# Mutating a small binder on the face of an E2 enzyme

The surface at stake is one helix and two loops on an E2 ubiquitin-conjugating enzyme, the target, from flowering plants. Enzymes of this family carry ubiquitin and help pass it on to other proteins. The binder is a 63-residue miniprotein that lays three strands and a connecting loop over this face. No experiment was used here: every structure and every binding effect is a computational prediction.

Target: MISSAATSHKVLSKIASGRLQKELVEWQVNPPSGFKHKVTDNLQSWIIEVVGAAGTLYANETYQLQVDFPEHYPMEAPQVIFLPAAPLHPHIYSNGHICLDILYDSWSPAMTVSSICVSIVSMLSSSTRKQRPADNDRYVRKCKNGRSPKETRWWFHDDKV

Starting binder: RKRELARLIARIARRKLRRAGLDFEIKIYRIPIDDDDDDDDDYLVLVTYTDNNGRLVPEIINV

Predicted structure:
Amino acid sequence: MISSAATSHKVLSKIASGRLQKELVEWQVNPPSGFKHKVTDNLQSWIIEVVGAAGTLYANETYQLQVDFPEHYPMEAPQVIFLPAAPLHPHIYSNGHICLDILYDSWSPAMTVSSICVSIVSMLSSSTRKQRPADNDRYVRKCKNGRSPKETRWWFHDDKV
Amino acid sequence: RKRELARLIARIARRKLRRAGLDFEIKIYRIPIDDDDDDDDDYLVLVTYTDNNGRLVPEIINV
Repeated sequence: MISSAATSHKVLSKIASGRLQKELVEWQVNPPSGFKHKVTDNLQSWIIEVVGAAGTLYANETYQLQVDFPEHYPMEAPQVIFLPAAPLHPHIYSNGHICLDILYDSWSPAMTVSSICVSIVSMLSSSTRKQRPADNDRYVRKCKNGRSPKETRWWFHDDKV
Repeated sequence: RKRELARLIARIARRKLRRAGLDFEIKIYRIPIDDDDDDDDDYLVLVTYTDNNGRLVPEIINV
């Protein structure tokens, strides 16, 4: 059993809090096109509505992302998961987990929630098919046994991310 | 207690902005702190209003 923070409540460092306050202001004043920040009363967890881009397979479809920030954001990537029902995409699992390298090995502290959202819409927009990953059932079954998306060894090799 | 202070600050800001006739939005966020001894999280009050030139002006008040 690897208990995350041994049942402690998740908290934000001062650096994470300051960074998130800056990003929150940017979202209030100049939100990225096609996204709406849906308010929670907790700075550490954001819900974002995403509208699929016009001219794509996802046009006029609305989805929700949950973004949970670790204590030492932005040095660590946030957890970003689609809430049900997740879009059908070869890199998006039915449990909402997203196979996108910037959320894992390619994360950089210079990235923002806005840049993550734009990258996700770019990934959706580049797809020619609405389908689940080939290993969807196997992956989701492993997650029910306690596996998190950060414990997965992703292979990012065929699609532009 | 900090939550109640944040709510008070929001009420004062709302009254002032209504008196000025400005369009505005006020949101309160909880900031979880790694501090379990007093059960007090920090709070912020985000005030956004549209000035007379149509520009959005954000103000953050940390509690």

On the target, the helix offers S17, Q21, L24, V25, Q28 and V29. One loop offers K10, V11 and L12, and the other runs from V39 to Q44. The surface is thus a mixture of greasy patches and polar side chains.

On the binder, strand 1 (E25, K27, Y29, R30, I31) lies mostly along the target's V39 to L43 loop, with E25 and Y29 also touching the helix. Strand 2 (L44, L46, T48) and strand 3 (L56, P58, I60, N62) cover the helix. Between strands 1 and 2, the binder's loop starts at P32, which meets the target's L12 and Q44. Nearby, the binder's D34 sits close to the target's E71, and both are negatively charged.

Each design below is compared with the working design, which changes only when a design beats it.

## K to N at position 27, P to W at position 32

Problem: Position 27 is in the binder's strand 1, and position 32 opens the loop after it. What happens when a long charged side chain becomes a short polar one, and a compact ring becomes a large aromatic?

Solution: The pair is computed to be unfavorable, and the working design stays. K27 had packed against the target's V39, while P32 shared backbone hydrogen bonds with L12 and packed on Q44. The model gives no reliable placement for N27 or W32, so their contacts cannot be read. Tryptophan's bulk may not suit a spot filled by a small proline.

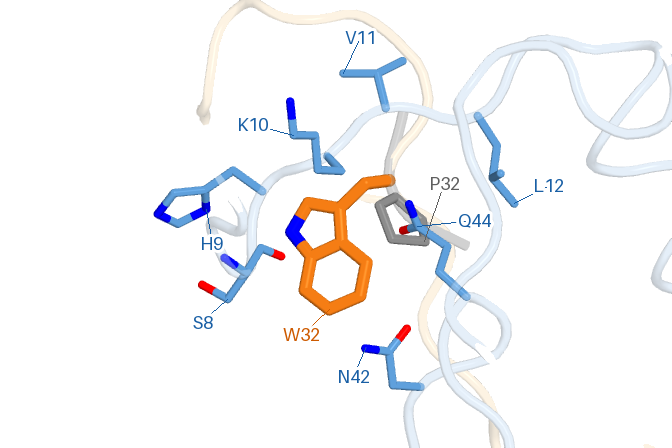
P to W at position 32, near the target's V11, L12, N42 and Q44; the old side chain is gray, the new one orange and the target's residues blue. Throughout, dashed lines are the polar contacts of just the one model drawn; some don't hold up in repeat predictions, and the text doesn't count them.

## R to P at position 30, T to A at position 48

Problem: Can strand 1 accept a proline at position 30 while strand 2 gives up a hydroxyl at position 48?

Solution: This design is far inferior by the score, so neither mutation is kept. R30 had paired backbone to backbone with the target's D41 and L43, and T48 had packed on Q28. No trustworthy pose exists for the replacements. A likely factor is that proline is a poor fit where a strand hydrogen-bonds through its backbone, though the loss cannot be divided between the two mutations.

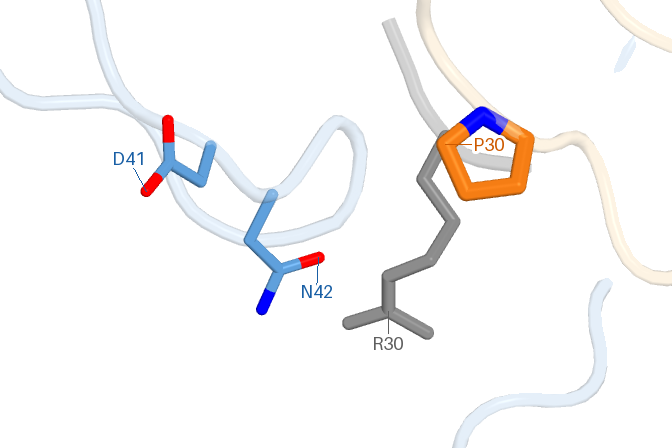
R to P at position 30, beside the target's D41 and N42.

## E to T at position 25, I to T at position 28, Y to V at position 29

Problem: All three positions are in strand 1. Can it work with shorter side chains here, two of them threonines?

Solution: A large predicted loss follows, and the working design is unchanged. Before, E25 hydrogen-bonded to the target's Q28, I28 made only slight contact with D41, and Y29 packed on L24, H37 and L43. The new contacts are not reliably modelled. Threonine is shorter than glutamate and uncharged, so the bond to Q28 may have been given up, but three mutations at once leave the main cause open.

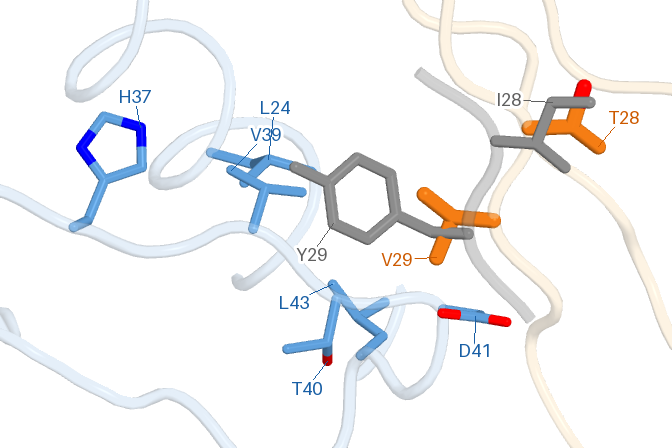
Y to V at position 29 and I to T at position 28, near the target's L24, H37, D41 and L43.

## I to Y at position 33, L to V at position 46

Problem: Position 33 is in the binder's loop and position 46 in strand 2. Does a larger side chain at the first make up for a smaller one at the second?

Solution: It does not: computed binding goes down sharply, and both mutations are dropped. I33 had only grazed the target's V11 and L12, whereas L46 packed firmly on L24 and Q28. Neither new residue has a dependable pose. Valine is smaller than leucine and may cover less of the helix, but the tyrosine could equally be at fault.

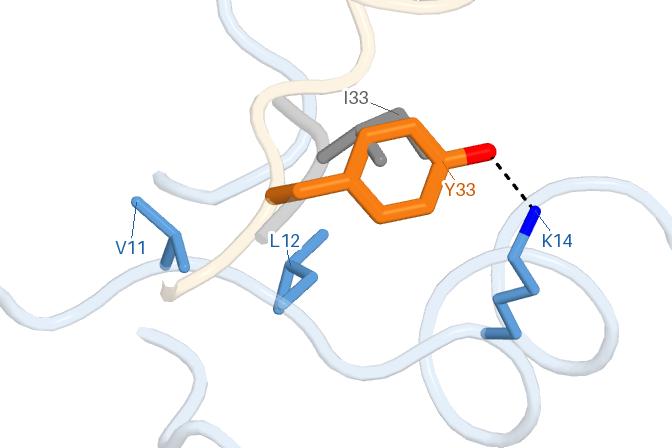
I to Y at position 33, near the target's V11, L12 and K14.

## R to M at position 30, L to V at position 56

Problem: Position 30 is in strand 1, and position 56 is in strand 3. What if the first loses its charge and the second is trimmed?

Solution: The score barely moves, and the working design is retained. M30 keeps the backbone hydrogen bonds with the target's D41 and L43 and adds packing on N42. V56 makes only light contact with Q28 and V29, where L56 had packed on V29, while the binder's P58 gains contact with Q28. The bonds at position 30 belong to the backbone, which probably explains why they survive the change of side chain.

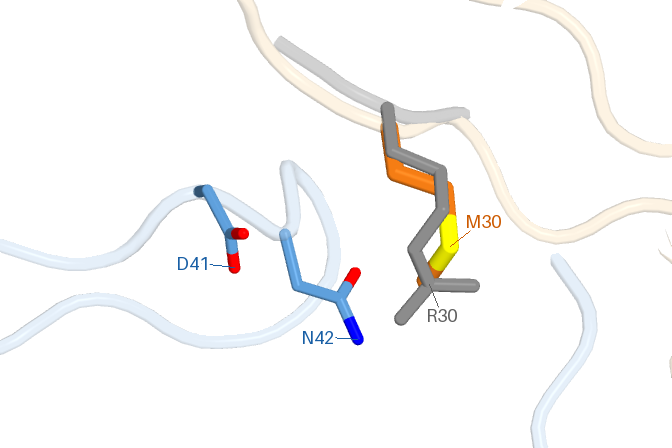
R to M at position 30, beside the target's D41 and N42.

## P to S at position 32, I to S at position 60

Problem: Serine is small and polar. Can it stand in for proline at the start of the loop and for isoleucine in strand 3?

Solution: The double mutation is computed to be strongly unfavorable and is not carried forward. P32 had bonded through its backbone with the target's L12 and packed on Q44, and I60 had packed on Q21 and V25. The serines have no reliable modelled contacts. Serine offers little nonpolar surface, which may matter most beside V25, though the two sites were not tested apart.

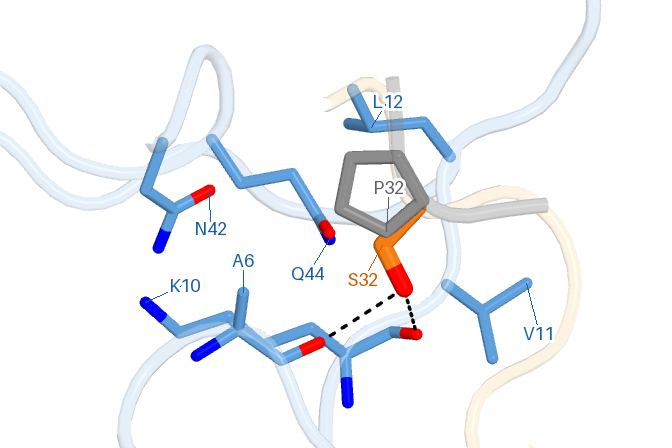
P to S at position 32, near the target's K10, V11, L12, N42 and Q44.

## Y to K at position 29, P to E at position 32

Problem: What if strand 1 takes a positive charge at position 29 and the loop takes a negative one at position 32?

Solution: This is another heavy predicted loss, and the working design stands. Y29 had packed on the target's L24, H37 and L43, and P32 had met L12 and Q44. The variant has no confident placement. Charged side chains are costly to bury against nonpolar neighbors such as L24 and L43, so both replacements look ill suited, but their shares cannot be told apart.

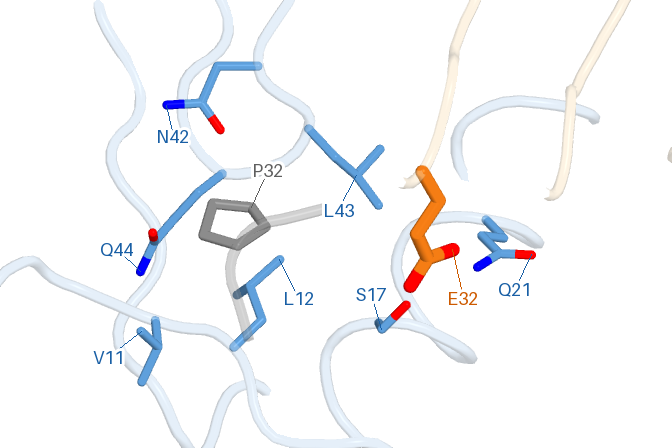
P to E at position 32, laid onto the earlier design's pose, near the target's V11, L12, N42, L43 and Q44.

## D to S at position 34, P to A at position 58

Problem: Position 34 is in the binder's loop, and position 58 is in strand 3. Is a neutral residue better at the first, and a smaller one at the second?

Solution: The design is superior by the score and becomes the working design, so S34 and A58 are carried forward. D34 had sat near the target's E71, a pairing of like charges; S34 is neutral and just touches V11. P58 had packed on V25 and V29, while A58 packs on Q28. Relief of the charge repulsion is a reasonable explanation, but the alanine may contribute too.

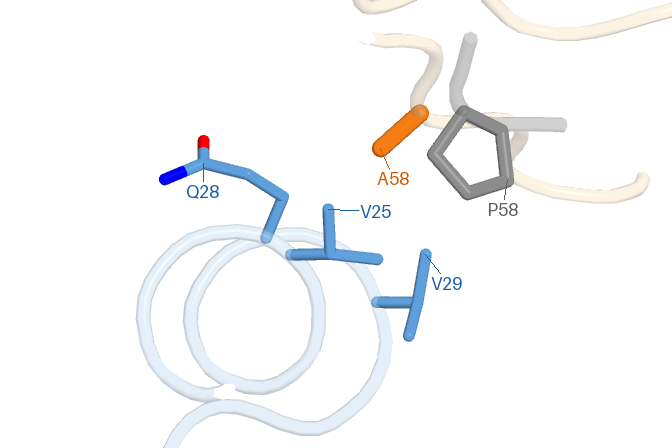
P to A at position 58, near the target's V25, Q28 and V29.

## L to M at position 56, A to L at position 58

Problem: With A58 now in strand 3, can that strand carry more bulk at position 58 and a more flexible side chain at position 56?

Solution: No, computed binding falls by a wide margin, and A58 and L56 remain. L56 had packed on the target's V29 and A58 on Q28. The new side chains lack a credible pose. Leucine is much larger than alanine and may be crowded here, although methionine arrived with it and could share the blame.

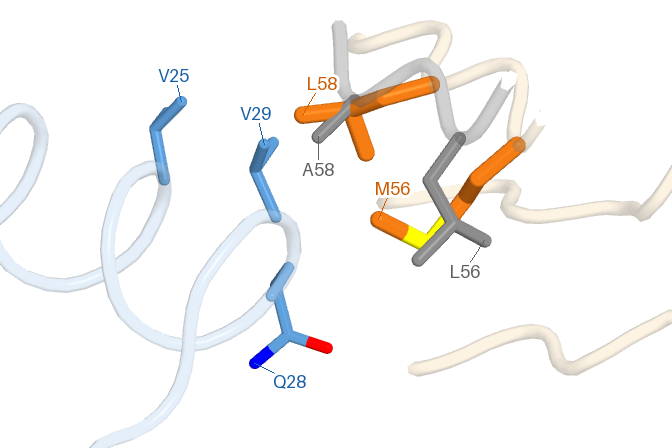
A to L at position 58 and L to M at position 56, near the target's V25, Q28 and V29.

## I to V at position 28, N to Q at position 62

Problem: Both changes are conservative, one in strand 1 and one in strand 3. Does a slightly shorter or slightly longer side chain matter?

Solution: The pair is inferior by the score, and the working design is kept. V28 still grazes the target's D41 but no longer reaches T40, and Q62 keeps the hydrogen bond that N62 made to Q21. Elsewhere, the binder's R30 loses packing on N42, and its L44 loses packing on L43. These side losses fit the result, but the contacts do not show which mutation caused them.

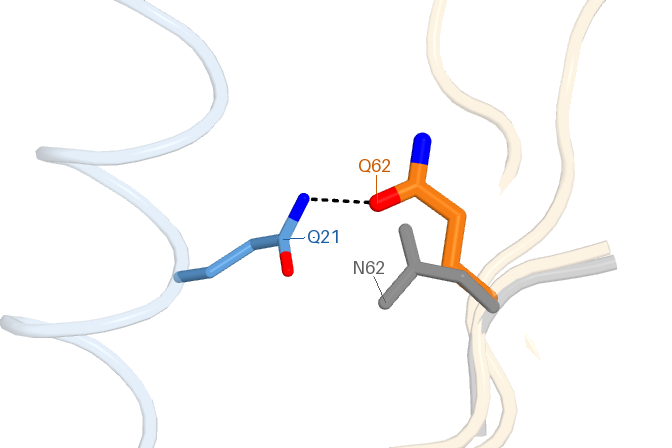
N to Q at position 62, beside the target's Q21.

## I to V at position 33, D to T at position 36, L to I at position 46

Problem: Two mutations fall in the binder's loop and one in strand 2. Can leucine at position 46 be swapped for its isomer while the loop also changes?

Solution: A predicted loss results, and none of the three is kept. V33 still touches the target's V11 lightly but not L12, and position 36 has no steady contact before or after. I46 even adds V25 to the L24 and Q28 that L46 already packed on. Against that, the binder's R30 loses N42, L44 loses L43 and A58 loses Q28. The direct contacts at position 46 therefore do not explain the decline.

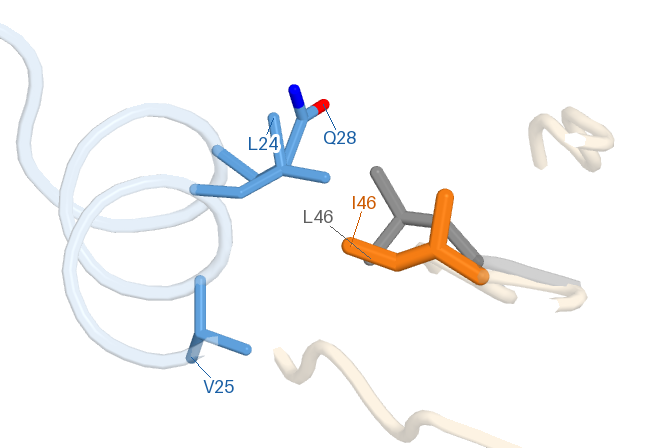
L to I at position 46, near the target's L24, V25 and Q28.

## D to E at position 35, L to K at position 44

Problem: Position 35 is in the loop and keeps its negative charge in a longer side chain. Position 44, in strand 2, goes from greasy to charged. Is that tolerated?

Solution: The design is far inferior by the score and is set aside. D35 had only brushed the target's V11, while L44 packed on Q21 and L43. The replacements cannot be placed with confidence. Putting lysine's charge where leucine packed on L43 is the likelier problem, though this remains an inference from a joint test.

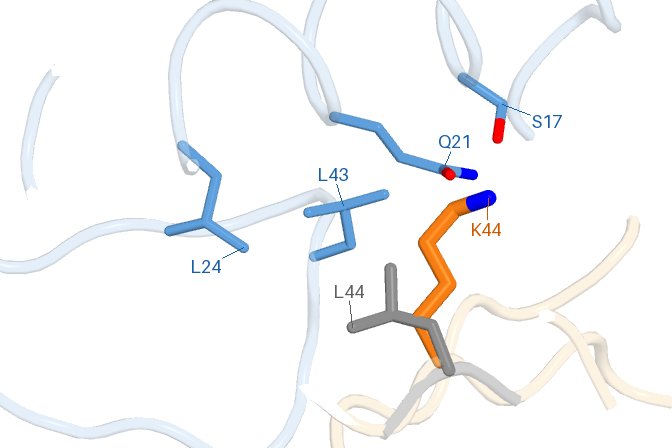
L to K at position 44, laid onto the earlier design's pose, near the target's S17, Q21, L24 and L43.

## K to R at position 27, Y to L at position 29

Problem: Both positions are in strand 1. What if one positive side chain replaces another, and an aromatic gives way to a leucine?

Solution: Computed binding goes up, and both mutations enter the working design. R27 keeps K27's packing on the target's V39 and adds a side-chain hydrogen bond to that residue's backbone. L29 leaves L24 and H37, keeps L43, and gains V39 and D41. The binder's R30 loses N42. A nonpolar leucine is well matched to V39 and L43, but the test does not separate it from the arginine.

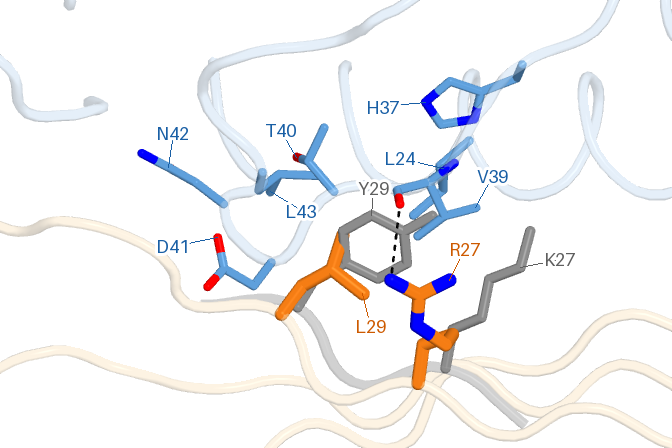
Y to L at position 29 and K to R at position 27, near the target's L24, H37, V39, D41 and L43.

## L to F at position 44, L to Y at position 46

Problem: Strand 2 has leucines at both positions. Would aromatic rings cover the helix better?

Solution: The answer is a large predicted loss, and both leucines stay. L44 had packed on the target's Q21 and L43, and L46 on L24, Q28 and V39. The rings have no reliable pose. They are bulkier than leucine, and two together may not fit the space available, but which one does more harm is unknown.

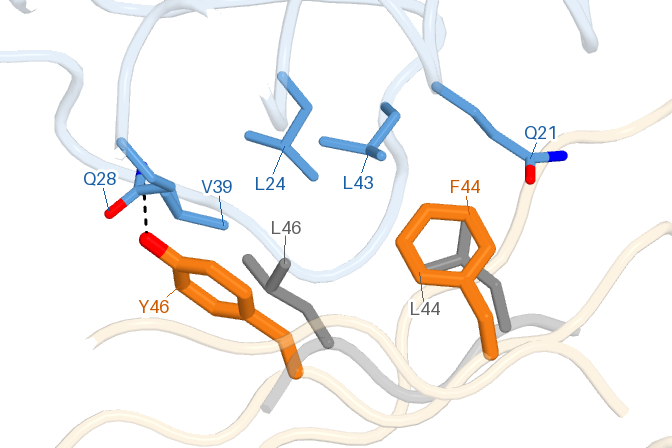
L to Y at position 46 and L to F at position 44, near the target's Q21, L24, Q28, V39 and L43.

## P to G at position 32, I to D at position 33

Problem: Can the start of the loop do without proline's side chain, with an acid next to it?

Solution: The change is computed to be strongly unfavorable, so P32 and I33 remain. P32 had shared backbone hydrogen bonds with the target's L12 and packed on Q44. G32 and D33 each form a backbone hydrogen bond to Q44 instead, and the bonding with L12 is gone. The binder's L44 also loses L43. Glycine has no side chain to pack, which may be part of the cost, and new hydrogen bonds evidently do not make up for it in the prediction.

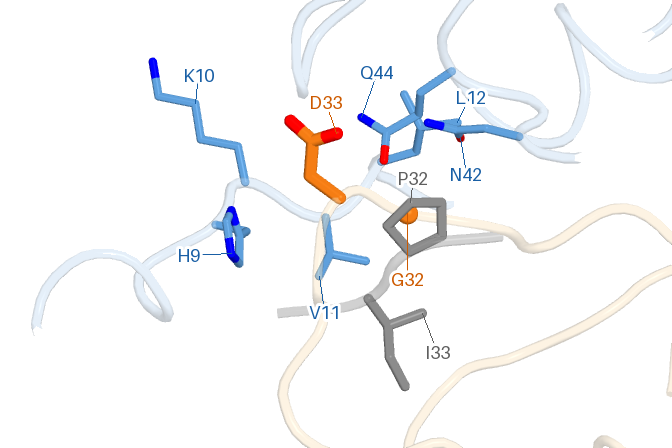
P to G at position 32 and I to D at position 33, near the target's V11, L12, N42 and Q44.

## L to Y at position 29, S to D at position 34

Problem: Here two earlier residues return together, tyrosine in strand 1 and aspartate in the loop. Does the working design still need L29 and S34?

Solution: Computed binding drops steeply, and both are kept. Y29 goes back to the target's L24, H37 and L43, giving up V39 and D41. D34 only skims V11, on which S34 had packed. The negative charge also returns to a site that lay near E71 in the starting design, a plausible source of repulsion. The loss supports L29 and S34 as a pair, not either one alone.

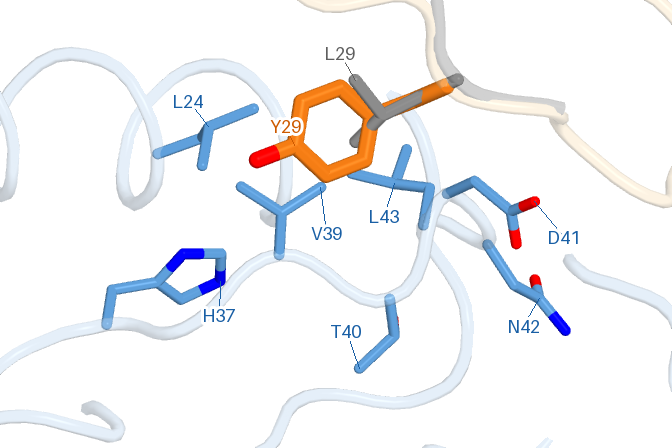
L to Y at position 29, near the target's L24, H37, V39, D41 and L43.

## I to V at position 28, L to V at position 44

Problem: Valine is a little smaller than isoleucine or leucine. Can strands 1 and 2 each spare that much?

Solution: Together they are far inferior by the score, and the working design holds. V28 grazes the target's D41 just as I28 did. V44, however, only lightly touches Q21 and loses L43. The binder's L29 also loses V39 and L43, and its A58 loses V25. The smaller side chain at position 44 is the probable weak point, since position 28 looks unchanged.

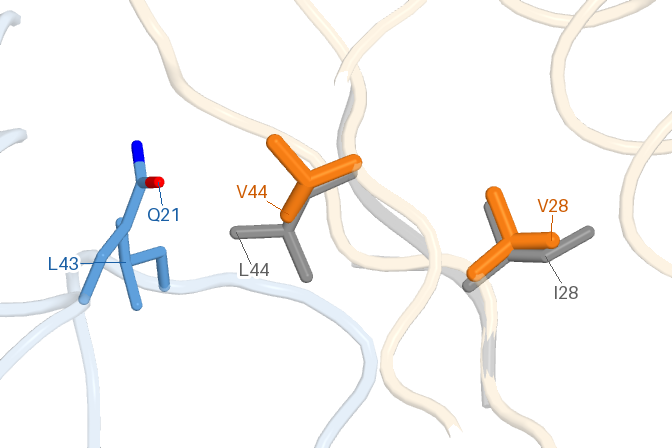
L to V at position 44 and I to V at position 28, near the target's Q21 and L43.

## I to V at position 28, D to P at position 35, T to I at position 50

Problem: Valine is tried again in strand 1, now with proline in the loop and isoleucine in strand 2. Does this combination fare differently?

Solution: It is computed to be favorable, and all three mutations join the working design. V28 keeps its slight touch on the target's D41. D35 had no steady contact, whereas P35 packs on V11. Position 50 touches nothing steadily in either version, and the binder's A58 loses V25. Nonpolar packing on V11 is the clearest visible benefit, but the contacts cannot say what I50 adds.

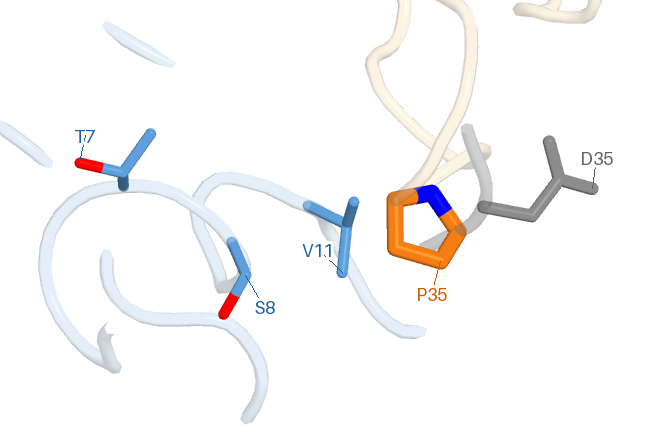
D to P at position 35, near the target's T7, S8 and V11.

## R to T at position 27, I to V at position 33

Problem: Does strand 1 need the long, charged arginine at position 27, and does the loop notice a slightly smaller residue at position 33?

Solution: The score is essentially level, so the working design is not replaced. T27 packs on the target's V39, as R27 does, and V33 brushes V11 and L12 much as I33 did. With these contacts preserved, little change is unsurprising. The charge at position 27 appears to be optional in this setting.

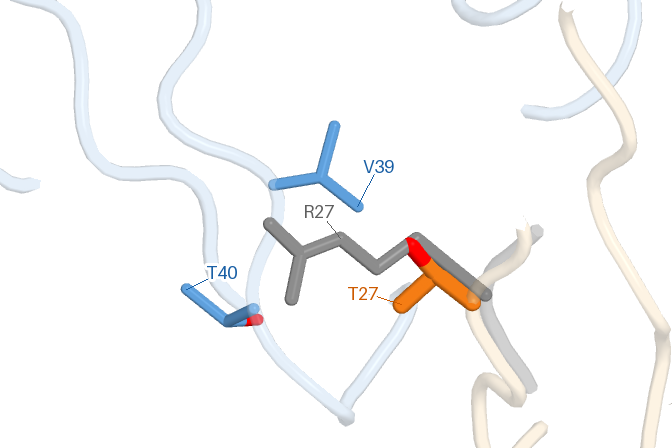
R to T at position 27, near the target's V39 and T40.

## The final working design

The best design carries K27R, I28V, Y29L, D34S, D35P, T50I and P58A, and is predicted to be far superior to the starting binder. Its modelled interface is confident.

Final binder: RKRELARLIARIARRKLRRAGLDFEIRVLRIPISPDDDDDDDYLVLVTYIDNNGRLVAEIINV

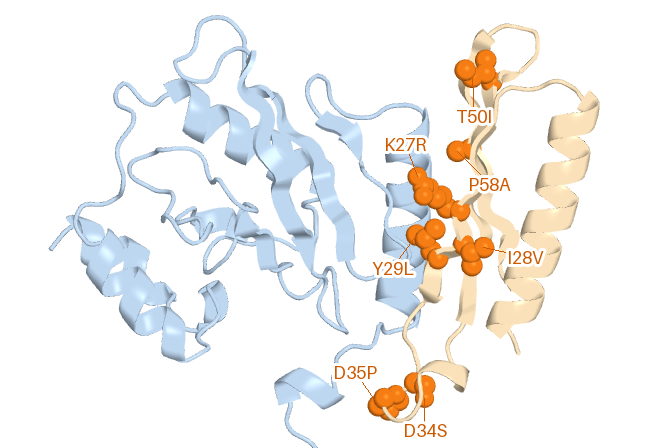
The whole final complex, with the target pale blue, the binder pale orange, and the side chains that differ from the start shown as orange spheres.

## What this target wants from a binder

The predictions favor a binder that lines the target's helix with medium-sized nonpolar side chains. Leucine at positions 44 and 46 packs on Q21, L24, Q28, V39 and L43, and every replacement tried at either position came with a loss, always in company with another mutation. I60 and L56 extend this cover to V25 and V29; serine at position 60 appeared in a poor pair, while valine at position 56 appeared in a neutral one. At position 58, small alanine is preferred to leucine, though again only in joint tests.

Along the V39 to L43 loop, position 29 favors leucine over the alternatives seen, and position 30 matters mainly for its backbone bonds: methionine is tolerated, and proline is best avoided. Position 27 needs a side chain that packs on V39, and arginine or threonine will serve.

In the binder's loop, keep P32, since tryptophan, serine, glutamate and glycine all came with losses. Avoid negative charge near E71, where neutral S34 is favored, and offer V11 something nonpolar, such as P35. N62 supplies a hydrogen bond to Q21; glutamine keeps that bond, but its pair scored worse.

Above all, avoid charge or excess bulk where leucines meet the helix, and do not count on a new hydrogen bond to repay lost packing. Because nearly every lesson comes from combined mutations, single changes would be the best next test.